# Reading a Greasy Groove and a Strand Edge: Notes on a Minibinder Interface

## The site and the starting design

The target was a FAS1-like dehydratase domain-containing protein from *Pseudonocardia*. Its site posed a mixed chemical problem. Nonpolar side chains (F28, A31, V32, V61, M65, I81, A82) offered a greasy surface that favors burial, but charged and polar groups (E34, S62, R66, H86, D88) were interspersed with them. Alongside ran a strand, around Q89 to Y93, whose backbone could pair with a strand from a partner. A binder therefore had to bury nonpolar surface without stranding polar groups.

Target sequence: MRVGPTFASRLAPVSDPYEVGREAIRAFAAAVGEPDPVYRDPDAARAQGHPDVIAPPTFVVSLTMRSEVQAAADAFGDIDIADVLHRDQSVVYSRPVRAGDRLVVTSGVSSREVDGRRLLALESDVRTTDGEHVCTTNSAVVYSGPVTR

The starting design was a minibinder of 74 residues. Its strand 1 paired with the target strand through M1, V3 and I5, while its helix 1 laid L14, L15, F17, L18 and L21 over the nonpolar surface.

Starting binder sequence: MTVTIRPIEGEPTLLDFLEALLAAEGDPELRPHLEVKPSKPRYYKTKDGKRVKETTTDVLFKGKFWLRLVVIVN

The two are predicted to dock like this:
Amino acid sequence: MRVGPTFASRLAPVSDPYEVGREAIRAFAAAVGEPDPVYRDPDAARAQGHPDVIAPPTFVVSLTMRSEVQAAADAFGDIDIADVLHRDQSVVYSRPVRAGDRLVVTSGVSSREVDGRRLLALESDVRTTDGEHVCTTNSAVVYSGPVTR
Amino acid sequence: MTVTIRPIEGEPTLLDFLEALLAAEGDPELRPHLEVKPSKPRYYKTKDGKRVKETTTDVLFKGKFWLRLVVIVN
């Protein structure tokens, strides 16, 4: 089942700020097969110099993509994400996300049309409520779907 | 530290990718479609001397999407 611009409304809302909990980290790590105890055992995380369990490197993408999809829906409204191909995504960290973080995500979305295709650039800045930079994400996607819904 | 996510087979739509993320967060309707194929990390250095831990855990969602992590420790 494909959903046009209304898909963003079907995602669970993300709180602003988003409070990172140990259980959310643990569940994500289990689902994506990341067994390292730093994701679930605070003592293991502290032994490696972290204040608490850290999130797997891909965890933050769930937050940033939600913000980016919302920003795209706000800006363009007519983009059917079922017709957009995900290419690459990168995350550049200043430090890992960790339990106890209170995160604010700010996203930018831009598009270009080249030879009948829309190219979307999605970028997010992730900071704590105190203004500490945690990571910056970038992805490039290609929209070339049919005009019909 | 830089993380790169790449598809294993074809390119999933943004919808597929977002549904895979919802599955990873524990969505009960989507989670059963998430398949995890663990593999061992690889370690190497770039030509400029940066140490890389390349973690390869293949994650499939509905047979299309995969997740591969490249962790670069500066």

Structures and binding effects alike were computed, never measured, so whether any of these designs really binds is unknown. Each trial below was compared with the template, meaning the best design up to that point.

## Helix 1 and its surroundings

Trial 1 made one mutation, E25->T, and predicted binding became weaker, so the template was kept. Position 25 sits in helix 1 of the binder. E25 had hydrogen-bonded to the target's S62 and formed a salt bridge with its R66. T25 touched only the target's F28. A likely reason is that the short threonine gave up the polar contact with S62.

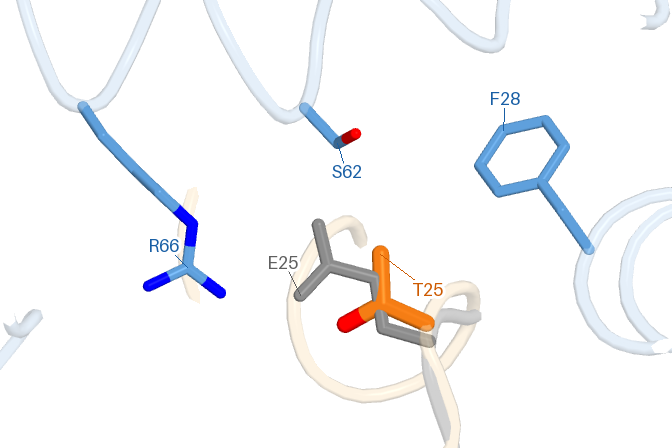
Trial 1, E25->T, with the old side chain in gray, the new one in orange and the target's F28, S62 and R66 in blue. In every panel, a dashed line is a polar contact in that particular model; a bond that most other predictions lack is treated as absent in the text.

Trial 2 combined V3->M in strand 1, F17->G in helix 1 and V36->T in strand 2. Computed binding went down sharply, and the template stayed. In the template, V3 lay against the target's P57 and Y93, F17 against V61, M65 and H86, and V36 against V32. The model could not place the new complex reliably, so its contacts could not be read. Losing the large aromatic ring at 17 may have contributed, but the trial could not separate the three mutations.

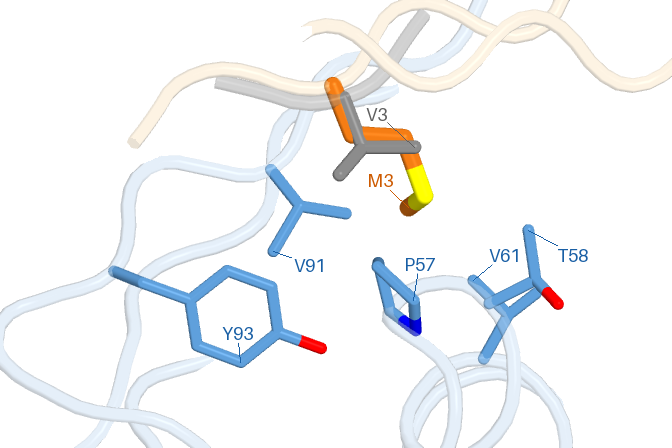
Trial 2, close-up of V3->M with the target's P57, T58, V61, V91 and Y93.

Trial 3 combined T13->V in the loop before helix 1, L22->Q in that helix and L69->E in strand 5. The set was predicted to be strongly deleterious and was dropped. T13 had touched the target's A82, L22 its L11, and L69 had only grazed T58. Again the modelled placement was too uncertain to interpret. Two of the mutations put polar or charged groups where leucines had been, a plausible source of trouble, though blame could not be assigned to any one of them.

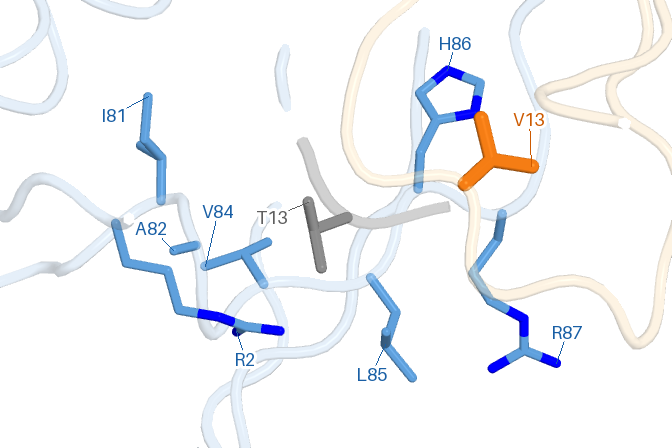
Trial 3, close-up of T13->V, the variant laid onto the earlier design's pose, with the target's R2, I81, A82, V84, L85, H86 and R87.

Trial 4 combined L14->F and L18->E in helix 1 with R31->L in the loop after it. Predicted affinity was lower, and the template was unchanged. L14 had filled a space among the target's M65, I81 and V84, and its backbone had bonded to V84; F14 held no steady contact. E18 exchanged a nonpolar contact with M65 for a salt bridge with R66, while L31 reached A27, F28 and A31. The binder also settled in a different pose. The new contacts evidently did not make up for what was lost, but the mutations could not be judged singly.

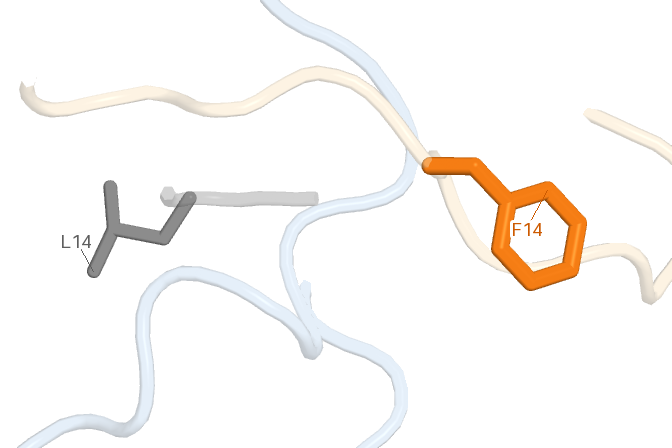
Trial 4, close-up of L14->F, the old binder laid onto the new pose, with no target residue close enough to be drawn.

## Strand 1 and the face of helix 1

Trial 5 returned to strand 1 with V3->F alone. This was a much poorer predicted binder, and valine stayed. The contacts did not explain the drop: F3 still met the target's P57 and Y93, and its backbone still bonded to V91. Elsewhere, the binder's D27 even gained a salt bridge with the target's R10. One tentative inference is that the larger side chain fitted poorly in a way the contacts did not show.

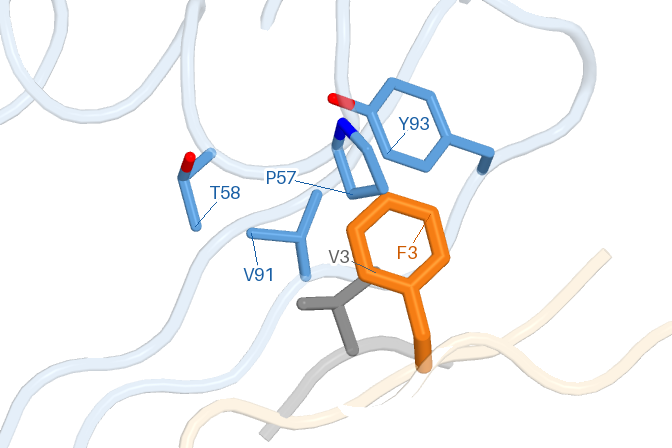
Trial 5, close-up of V3->F with the target's P57, T58, V91 and Y93.

Trial 6 trimmed helix 1 with L15->A, and the computed effect was neutral; the template kept its leucine. L15 had touched the target's F7, I81 and A82. A15 lost F7 but kept the other two, along with its backbone bond to I81. Elsewhere, R6 gained contact with the target's D88 while I5 lost Q89. The leucine's extra bulk probably contributed little here.

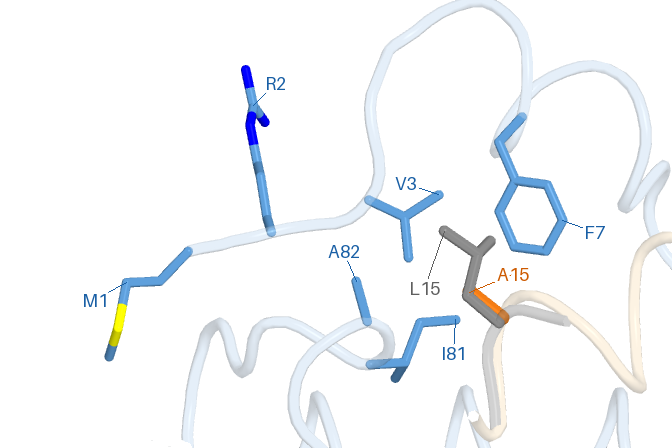
Trial 6, close-up of L15->A with the target's M1, R2, V3, F7, I81 and A82.

Trial 7 made the mutation E19->Q, also in helix 1, and predicted binding was weaker, leaving the template in place. E19 had only grazed the target's F7, whereas Q19 rested firmly against it. The binder's D27 also gained a salt bridge with R10. On contacts alone this might have looked like progress, so they did not account for the result.

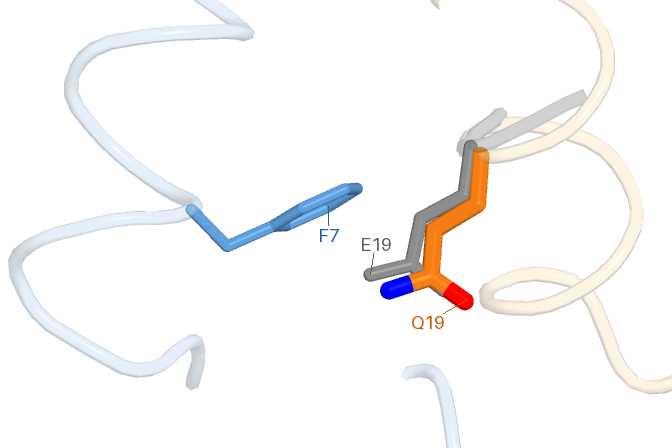
Trial 7, close-up of E19->Q with the target's F7.

## The end of helix 1 and strand 4

Trial 8 revisited position 25 with E25->R. Computed binding went up, and the arginine was carried forward into a new template. The salt bridge with the target's R66 was gone, but R25 kept a hydrogen bond to S62 and also lay against F28. A reasonable inference is that a long side chain with a polar end could serve both the greasy and the polar neighbor. Threonine had reached F28 but not S62, which fits the same reading.

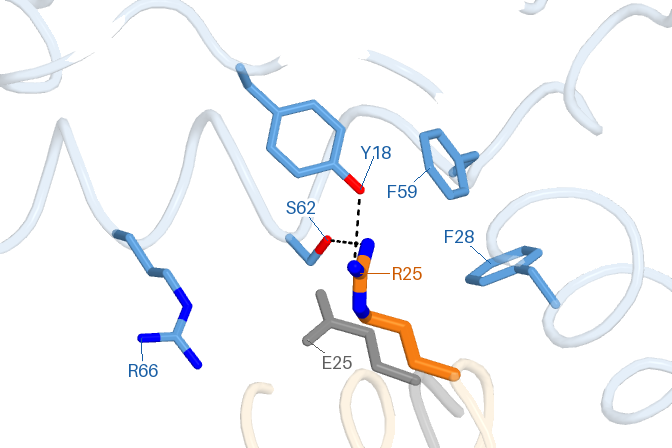
Trial 8, close-up of E25->R with the target's Y18, F28, F59, S62 and R66.

Trial 9 combined A20->I in helix 1 with T55->W and T57->H in strand 4. Together they were predicted to be beneficial, and all three entered the template. I20 made no steady target contact, as A20 had not. W55 gained a hydrogen bond to the target's E34, and H57 came to rest on V32. Nearby, P38 reached G33 and L18 reached V69, while M1 lost its contact with P57. The new contacts at E34 and V32 may have helped, but the gain belonged to the set.

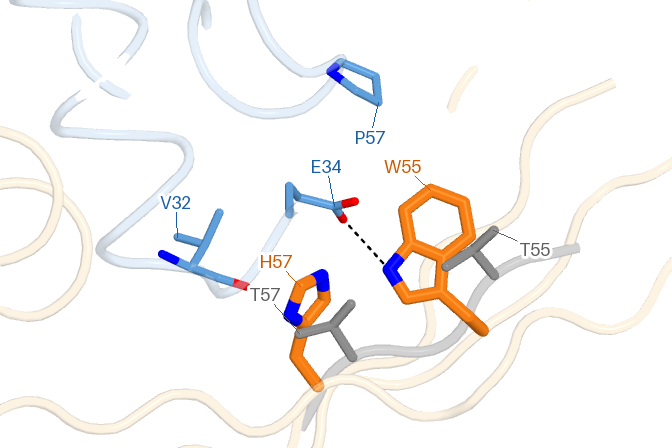
Trial 9, close-up of T57->H and T55->W, the old binder laid onto the new pose, with the target's V32, E34 and P57.

Trial 10 followed with H57->K, and predicted binding was essentially unchanged, so histidine remained. K57 gave up its contact with the V32 side chain. Instead, it hydrogen-bonded to the backbone of V32 and formed a salt bridge with E34, as its positive charge would allow. P38 lost G33. These exchanges seem to have roughly balanced.

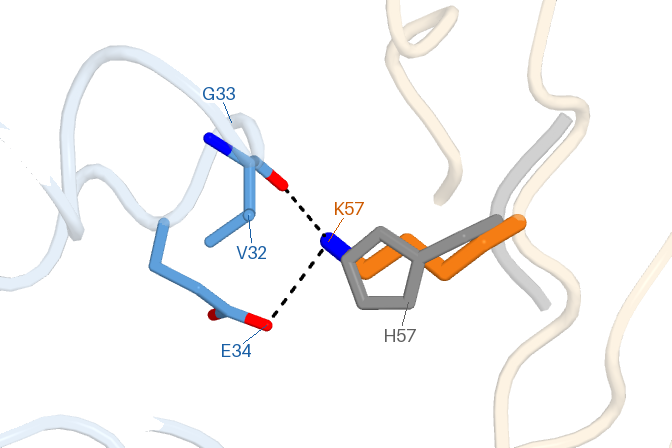
Trial 10, close-up of H57->K with the target's V32, G33 and E34.

## The loop before helix 1, strand 5 and the helix again

Trial 11 tested T13->V by itself, and it was a poorer predicted binder; the threonine was retained. V13 kept the target's A82 and added V84, so its own contacts did not explain the loss. Elsewhere, L18 let go of V69. Threonine and valine are similar in size, so the difference may lie in polarity, though no contact showed how.

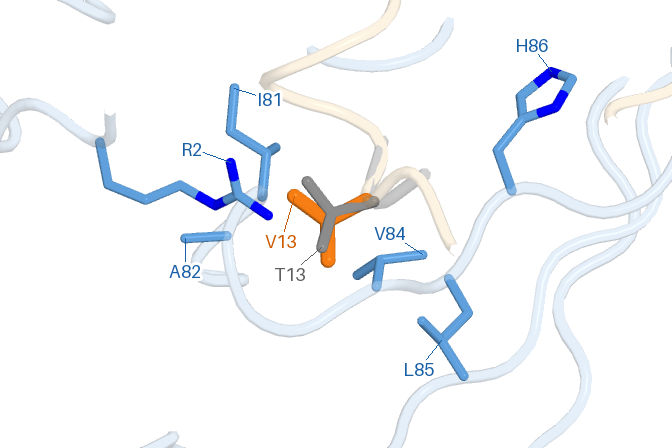
Trial 11, close-up of T13->V with the target's R2, I81, A82, V84, L85 and H86.

Trial 12 changed strand 5 with R68->F. Predicted affinity was higher, and the phenylalanine joined the template. Neither R68 nor F68 held a steady target contact, so any benefit was indirect. Elsewhere, T4 gained the target's S90, F17 gained Q89 and I72 gained P57, while L18 lost V69. The contacts did not reveal how position 68 brought these changes about.

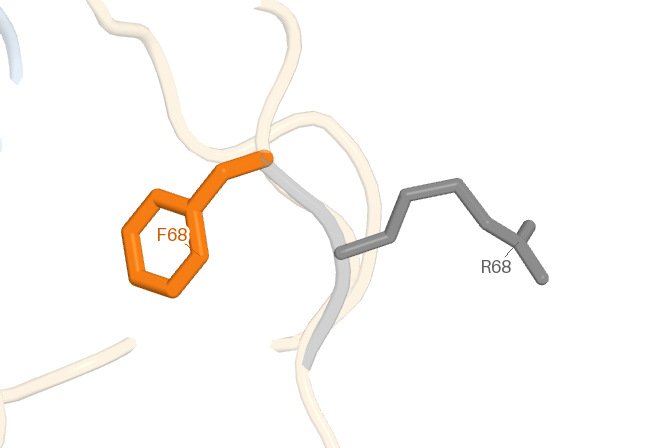
Trial 12, close-up of R68->F, with no target residue close enough to be drawn.

Trial 13 came back to position 19 with E19->V, and the prediction was neutral, so glutamate stayed. Neither side chain held the target steadily. P7 gained H86, but R6 lost its salt bridge with D88 and F17 lost Q89. Since valine also removed the negative charge, losing that charge alone probably does not explain the weaker glutamine variant, which was tested on an earlier template.

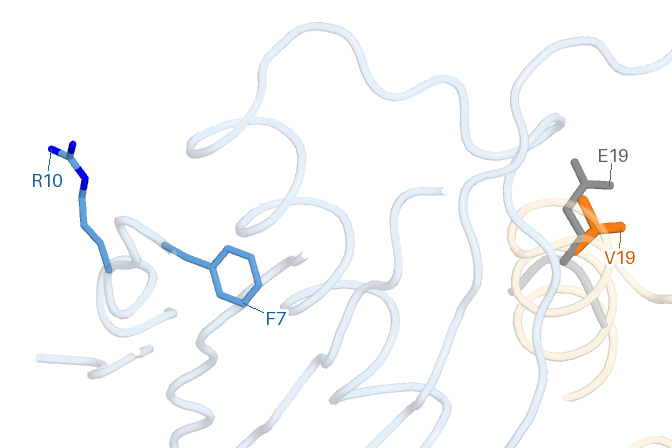
Trial 13, close-up of E19->V with the target's F7 and R10.

## The helix core and the paired strand

Trial 14 made the mutation F17->S, and computed binding fell steeply; the template kept phenylalanine. F17 had touched the target's V61, M65, H86 and Q89, whereas S17 touched nothing steadily. The pose shifted, and L14 lost both its contact with and its backbone bond to I81. The likely reason is that a small polar side chain could not replace the large aromatic one on this surface.

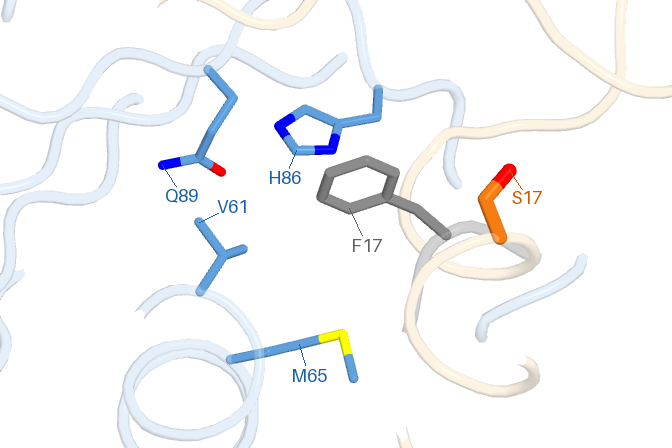
Trial 14, close-up of F17->S with the target's V61, M65, H86 and Q89.

Trial 15 combined E11->Q in the loop before helix 1, A24->L in the helix and V36->A in strand 2. The set was predicted to be neutral, and the template stood. Q11 still only grazed the target's L85. L24 extended its contact from F28 to A31 and V32, while A36 merely brushed those last two. The larger side chain at 24 may have offset the smaller one at 36, but the trial did not isolate either.

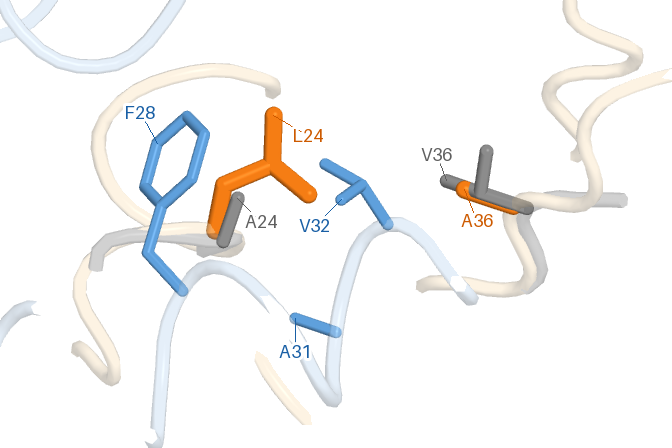
Trial 15, close-up of A24->L and V36->A with the target's F28, A31 and V32.

Trial 16 shortened strand 1's I5 with I5->V, and predicted binding barely moved, so isoleucine was kept. V5 retained its backbone bond to the target's Q89 but lost the side-chain contacts with T58 and Q89. F17 also lost V61. The site apparently tolerated a slightly smaller nonpolar residue here.

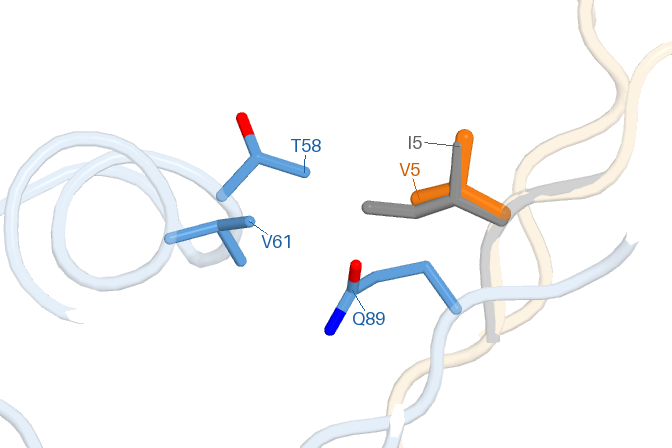
Trial 16, close-up of I5->V with the target's T58, V61 and Q89.

The best design overall was therefore the template set in trial 12, carrying E25->R, A20->I, T55->W, T57->H and R68->F. It was predicted to bind far more strongly than the starting design.

Final binder sequence: MTVTIRPIEGEPTLLDFLEILLAARGDPELRPHLEVKPSKPRYYKTKDGKRVKEWTHDVLFKGKFWLFLVVIVN

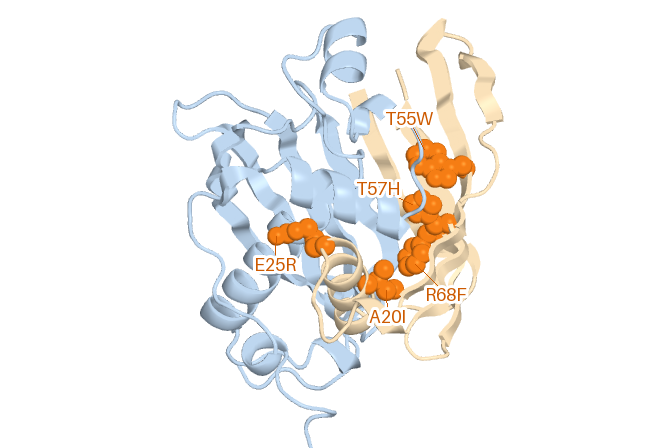
The whole final complex, target in pale blue and binder in pale orange, with the side chains that differ from the start shown as orange spheres.

## What this target wants from a binder

The predictions favor a binder that covers the nonpolar surface with helix 1 and pairs strand 1 with the target strand. F17 is the clearest anchor: they favor a large aromatic there, since serine alone was strongly deleterious and glycine failed within a group. L14 sits among M65, V69, I81 and V84 in the final model, but phenylalanine there was tried only alongside other mutations, so its needs are less certain.

In strand 1, the predictions favor valine at position 3 and advise against phenylalanine; methionine failed only in company. Position 5 accepts isoleucine or valine. In the loop, threonine is preferred to valine at 13, for reasons the contacts leave open.

At position 25, they favor a long side chain that can reach S62 while lying along F28: arginine came out ahead of glutamate, and glutamate ahead of threonine. Position 57 suits histidine or lysine about equally, near V32 and E34. Phenylalanine at 68 helped without touching the target, while the separate worth of I20 and W55 remains unknown.

Some positions are forgiving. Alanine served as well as leucine at 15, and valine as well as glutamate at 19, though glutamine did worse there. What the predictions most clearly advise against is stripping the aromatic from position 17 or enlarging V3 to phenylalanine. They also warn against counting contacts as proof: several variants kept or gained them and still scored as poorer predicted binders.